Design review of a minibinder against a PIN domain-containing protein

A helical tryptophan stood out at the site on this PIN domain-containing protein, beside a leucine-rich patch with polar edges.

Target: MKLLLDTSFILELKKKNEMAIDALRRESEEAEDILVSSLTEYELLVGAYYLWLKKRDAGEKIWLDNLLTWLTVRELDERAIKRAAEIRAEALMEGVVLPDMDLLIAVTAEPPAKLLTFDEDHEKMKKLLEKKGVKVLFLNLKQS

Starting binder, 63 residues: DIYEELKEQLEEVMKEDDDDDEDDEDAEERRRKLRILFFRARVLIENEEEKEILLEELERAMQ

All structures and outcomes here were computed, and none was measured. The binder's second helix made most of the contacts, while its first reached target Arg25 and its third reached the tryptophan, Trp70. Each mutant was built on, and compared with, the best binder so far, called the reference.

1. Phe38Lys replaced a second-helix ring that lay against target Trp70. Predicted binding worsened. The lysine only grazed Trp70, binder Phe39 left target Leu67, and binder Arg42 lost its hydrogen bond to target Asn66. A flexible, charged chain probably unsettled the surrounding packing.

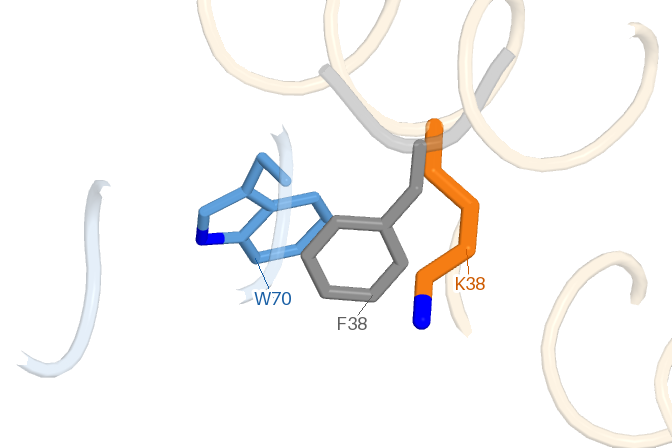
Phe38Lys beside target Trp70, with the old side chain gray, the new one orange and target residues blue. Here and below, any dashes link polar atoms that lie close in one sampled model; the description keeps to bonds found in a majority of the models.

2. Met14Leu + Ile36Val changed a first-helix methionine with no lasting target contact and a second-helix isoleucine touching target Asp33 and Ile34. This binder was a stronger predicted hit and became the reference. Leu14 stayed off the interface and Val36 kept the same partners, so the contacts neither explained the gain nor singled out either edit.

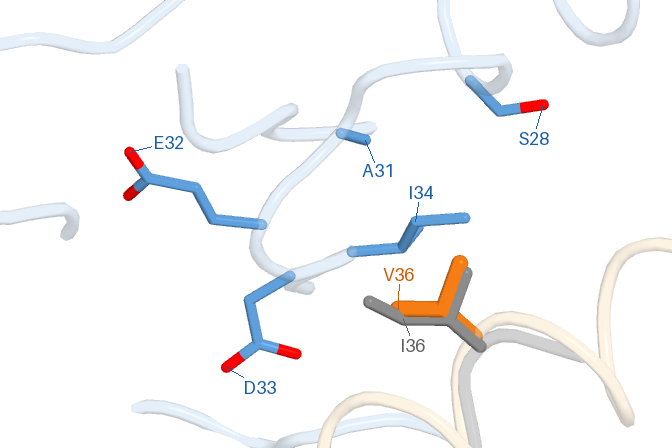
Ile36Val with target Ser28, Asp33 and Ile34.

3. Arg42Phe replaced a second-helix arginine that rested on target Asn66 and hydrogen-bonded to its backbone. As I read the prediction, this was a loss for binding. The ring only brushed target Leu67, apparently giving up the hydrogen bond for little packing in this setting.

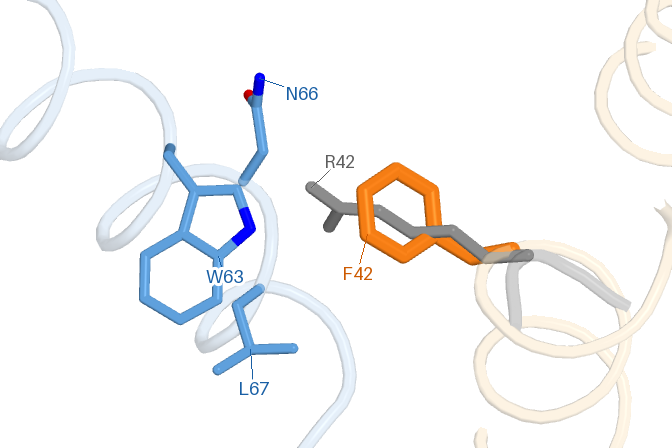
Arg42Phe with target Trp63, Asn66 and Leu67.

4. Glu5Tyr changed a first-helix glutamate that formed a salt bridge with target Arg25 and sat near target Glu29. With it installed, the binder was predicted to be inferior. Tyr5 hardly reached Glu29, and binder Ile2 came off Arg25. Losing the salt bridge probably outweighed any relief of repulsion between the glutamates.

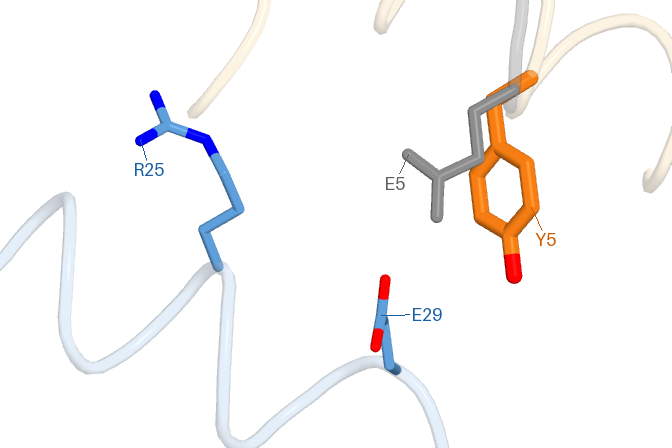
Glu5Tyr with target Arg25 and Glu29.

5. Met62Ile altered a third-helix contact with target Trp70. The computed call was better, and the edit joined the reference. Isoleucine touched the same tryptophan. Its stiffer, branched chain may have cost less to hold in place, though the contacts showed no cause.

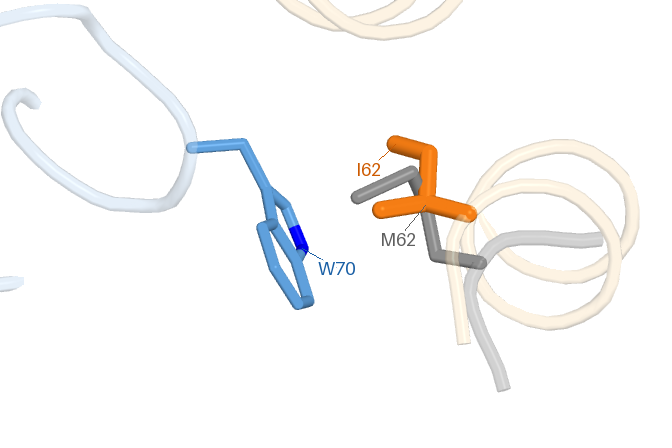
Met62Ile beside target Trp70.

6. Phe38Leu + Phe39Gln + Arg42Lys changed the binder's contacts with Trp70 and Asn66, plus the second-helix ring nestled among target Leu5, Leu13, Leu24, Ile34, Leu67 and Leu71. With these introduced, predicted affinity fell sharply. Leu38 lost steady contact, and Lys42 moved to Trp70. Gln39 hydrogen-bonded to target Asp33 and the Ile34 and Trp70 backbones but left the leucines, plausibly a poor trade, although no edit was isolated.

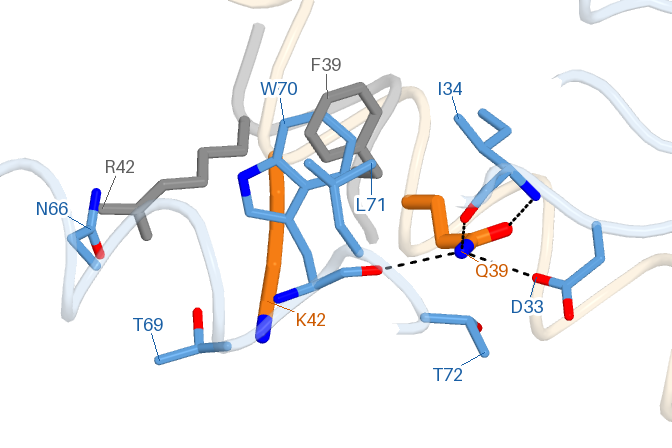
Phe39Gln and Arg42Lys with target Asp33, Ile34, Asn66 and Trp70.

7. Arg42Glu + Leu44Phe reversed the charge facing target Asn66 and enlarged a second-helix leucine lying against target Arg25. Predicted binding worsened greatly, and no reliable complex emerged. Glutamate could not donate the arginine's hydrogen bond, and the ring may have crowded Arg25.

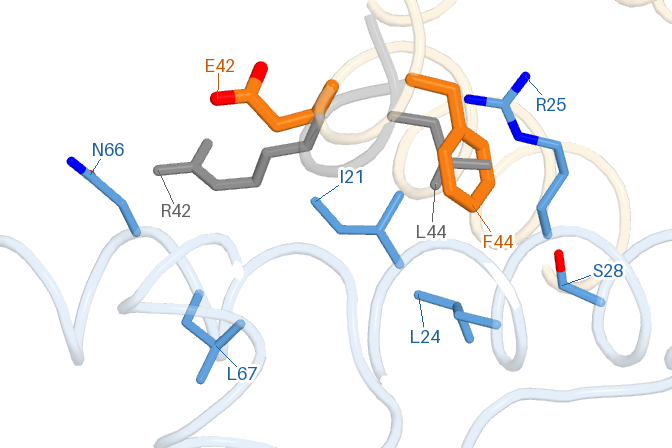
Arg42Glu and Leu44Phe with target Leu24, Arg25, Asn66 and Leu67.

8. Arg40Met replaced a second-helix arginine that hydrogen-bonded to target Ser28 and the backbone of target Arg25. The mutant was a far weaker predicted hit than the reference and could not be placed with confidence. Methionine offered length without hydrogen-bond donors, suggesting that those bonds helped position the helix.

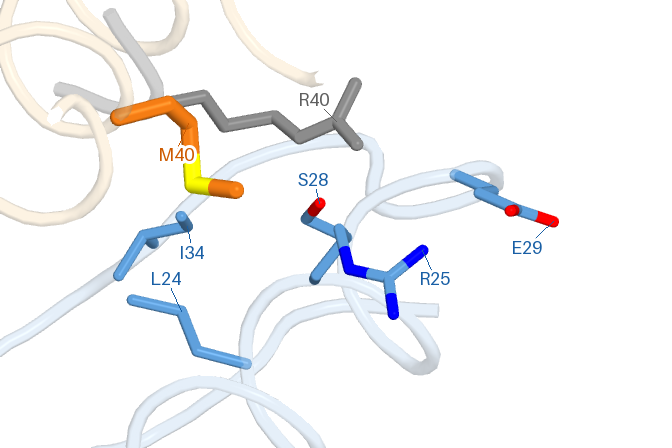
Arg40Met with target Arg25, Ser28 and Glu29.

9. Ile2Tyr + Phe39Trp + Arg40Leu changed a first-helix contact with target Arg25, the ring in the leucine patch and the arginine bonded to target Ser28. I read the prediction as a large loss, with the binding geometry unresolved. Removing Arg40 might have sufficed, as in mutant 8, and tryptophan may also have overfilled the patch.

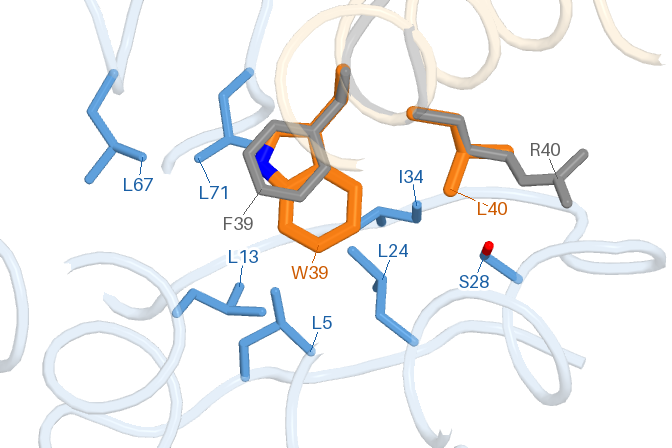
Phe39Trp and Arg40Leu, laid onto the reference's pose, with target Leu24, Ser28, Ile34 and Leu67.

10. Arg42Phe again removed the hydrogen-bond donor to target Asn66, now with binder Ile62 present. With it installed, the binder was modelled as far inferior. The ring once more only skimmed target Leu67, and the contacts did not explain why the penalty exceeded that of mutant 3.

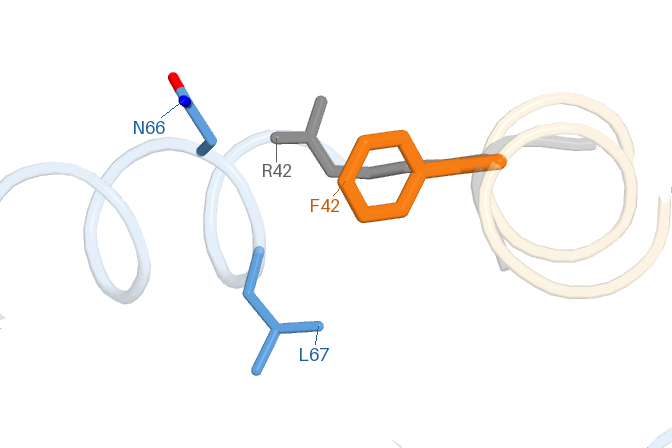
Arg42Phe with target Asn66 and Leu67.

11. Arg32Asn + Phe39Tyr + Leu44Gln altered second-helix residues touching the target's Asp33, leucine patch and Arg25, respectively. The computed call was much worse, with no dependable placement. Burying a hydroxyl among leucines was one plausible cost, inseparable here from the other edits.

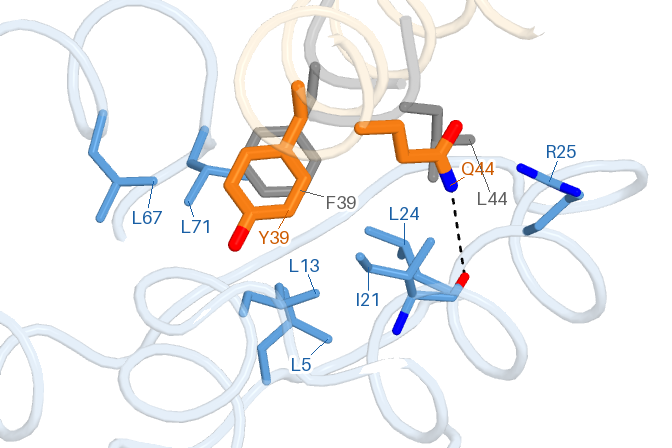
Phe39Tyr and Leu44Gln with target Leu13, Leu24, Arg25 and Leu67.

12. Arg35Phe + Val36Glu + Arg42Gly changed second-helix contacts with target Trp70, the Asp33 and Ile34 strand, and Asn66, respectively. With these introduced, expected affinity dropped steeply, and the arrangement of the complex became uncertain. Glu36 may have repelled Asp33, while glycine gave up the side chain that had reached Asn66.

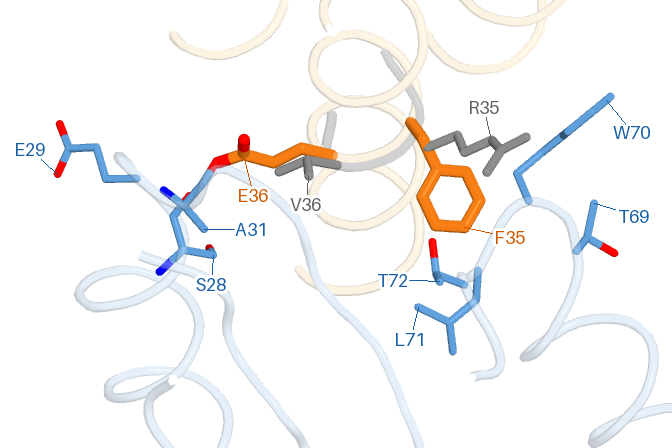
Arg35Phe and Val36Glu, laid onto the reference's pose, with target Ser28, Glu29, Trp70 and Thr72.

13. Phe38Leu + Arg40Gln + Ile62Phe changed binder residues on target Trp70, along with the arginine bonded to target Arg25 and Ser28. Predicted binding worsened severely, leaving no trustworthy contacts to read. The shorter, neutral glutamine probably could not stand in for arginine, though the other edits may have contributed.

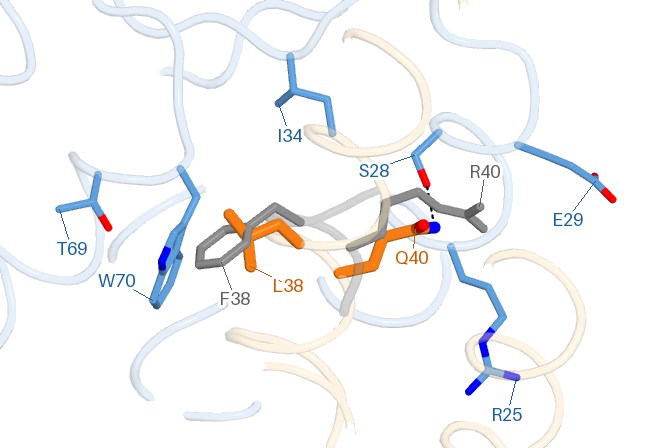
Phe38Leu and Arg40Gln with target Arg25, Ser28 and Trp70.

14. Ile2Met + Phe38Glu + Gln63Glu replaced a contact with target Arg25, the ring on target Trp70 and a terminal glutamine that grazed Trp70. This binder was a much weaker predicted hit. Met2 retained Arg25, but Glu38 scarcely met Trp70 and Glu63 made no lasting contact. Binder Phe39 lost target Leu67 and binder Arg42 lost its hydrogen bond, echoing mutant 1 and suggesting that charge at position 38 was disruptive.

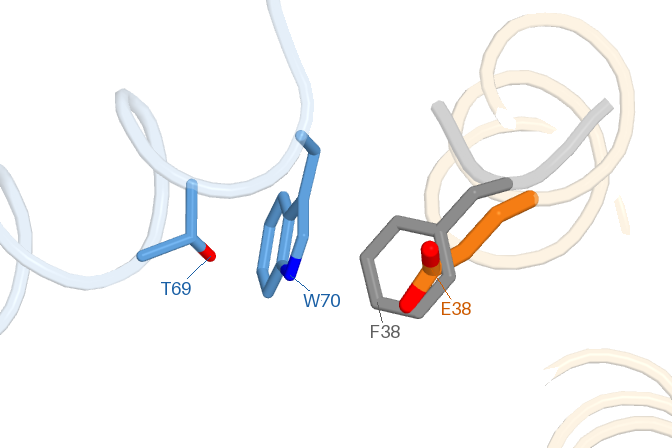
Phe38Glu with target Thr69 and Trp70.

15. Glu5Tyr + Arg42Phe replaced the binder's salt-bridge partner for target Arg25 and its donor to target Asn66. To my eye, the prediction was a heavy loss. Tyr5 hydrogen-bonded to target Glu29, but binder Ile2 left Arg25 and Phe42 hardly met Asn66. The new bond apparently could not repay what was lost.

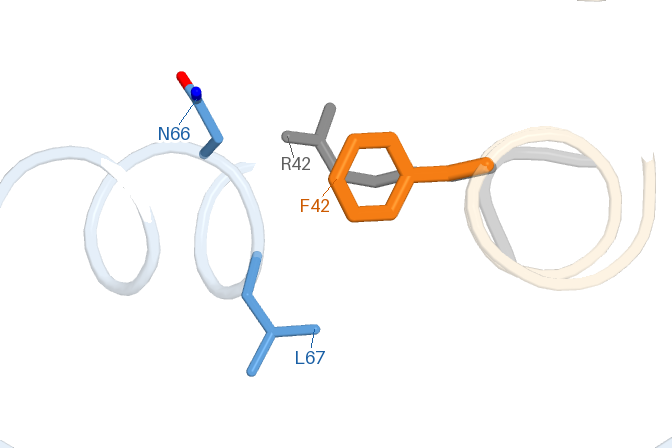
Arg42Phe beside target Asn66 and Leu67.

16. Phe38Gly + Arg42Phe replaced the ring on target Trp70 and the arginine on target Asn66. With both installed, the binder was predicted to be about equivalent, and the reference stayed. Gly38 only grazed Trp70, but Phe42 now settled against target Asn66, Leu67 and Trp70. Binder Phe39 and third-helix Leu55 and Leu58 also gained Trp70. Compared with mutant 10, glycine offset the cost of Phe42, probably by making room for closer packing.

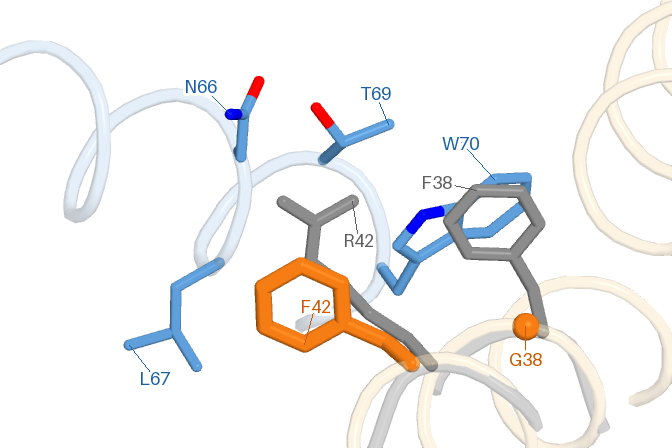
Phe38Gly and Arg42Phe with target Asn66, Leu67 and Trp70.

17. Phe38Gly + Phe39Val + Arg42Phe changed the same partners of target Trp70 and Asn66, together with the ring in the leucine patch. The computed call was better, and all three edits were kept. Val39 touched target Ile34, Trp70 and Leu71, while Phe42 lay against target Trp63, Asn66 and Leu67. Binder Val43 gained target Leu13, and binder Leu55 and Leu58 again met Trp70. Only valine separated this from mutant 16, suggesting that a smaller nonpolar residue let the helix seat more closely in this background.

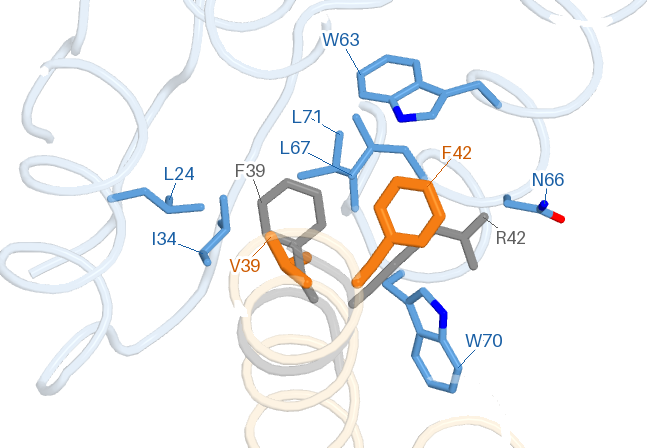
Phe39Val and Arg42Phe with target Ile34, Trp63, Leu67, Trp70 and Leu71.

Mutant 17 was the best design overall, with a confidently modelled interface and far better predicted binding than the start. It carried Met14Leu + Ile36Val + Phe38Gly + Phe39Val + Arg42Phe + Met62Ile.

Final binder: DIYEELKEQLEEVLKEDDDDDEDDEDAEERRRKLRVLGVRAFVLIENEEEKEILLEELERAIQ

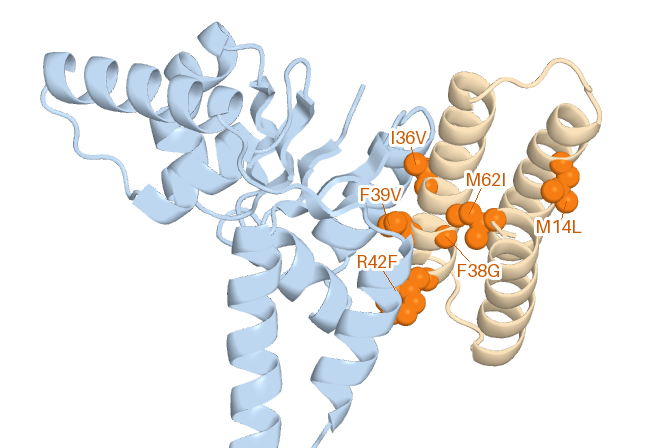
The final complex, with the target pale blue, the binder pale orange and side chains that differ from the start as orange spheres.

The predictions favored polar anchors beside a closely fitted nonpolar face. The anchors were binder Arg40, hydrogen-bonded to target Arg25 and Ser28, and binder Glu5, paired with Arg25. The face placed valines at binder positions 36, 39 and 43 over target Ile34 and the leucines, with binder Arg35, Leu55, Leu58 and Glu59 around target Trp70.

Binder positions 38, 39 and 42 were best chosen together. With Phe38, the predictions preferred a hydrogen-bonding arginine at 42, whereas Gly38 accommodated phenylalanine there, especially alongside Val39. They disfavored replacing Arg40, trading Glu5 for tyrosine, putting charge at 38 and pairing rings at 38 and 42. Mutants with larger or more polar residues at 39 also fared poorly, though each carried other edits.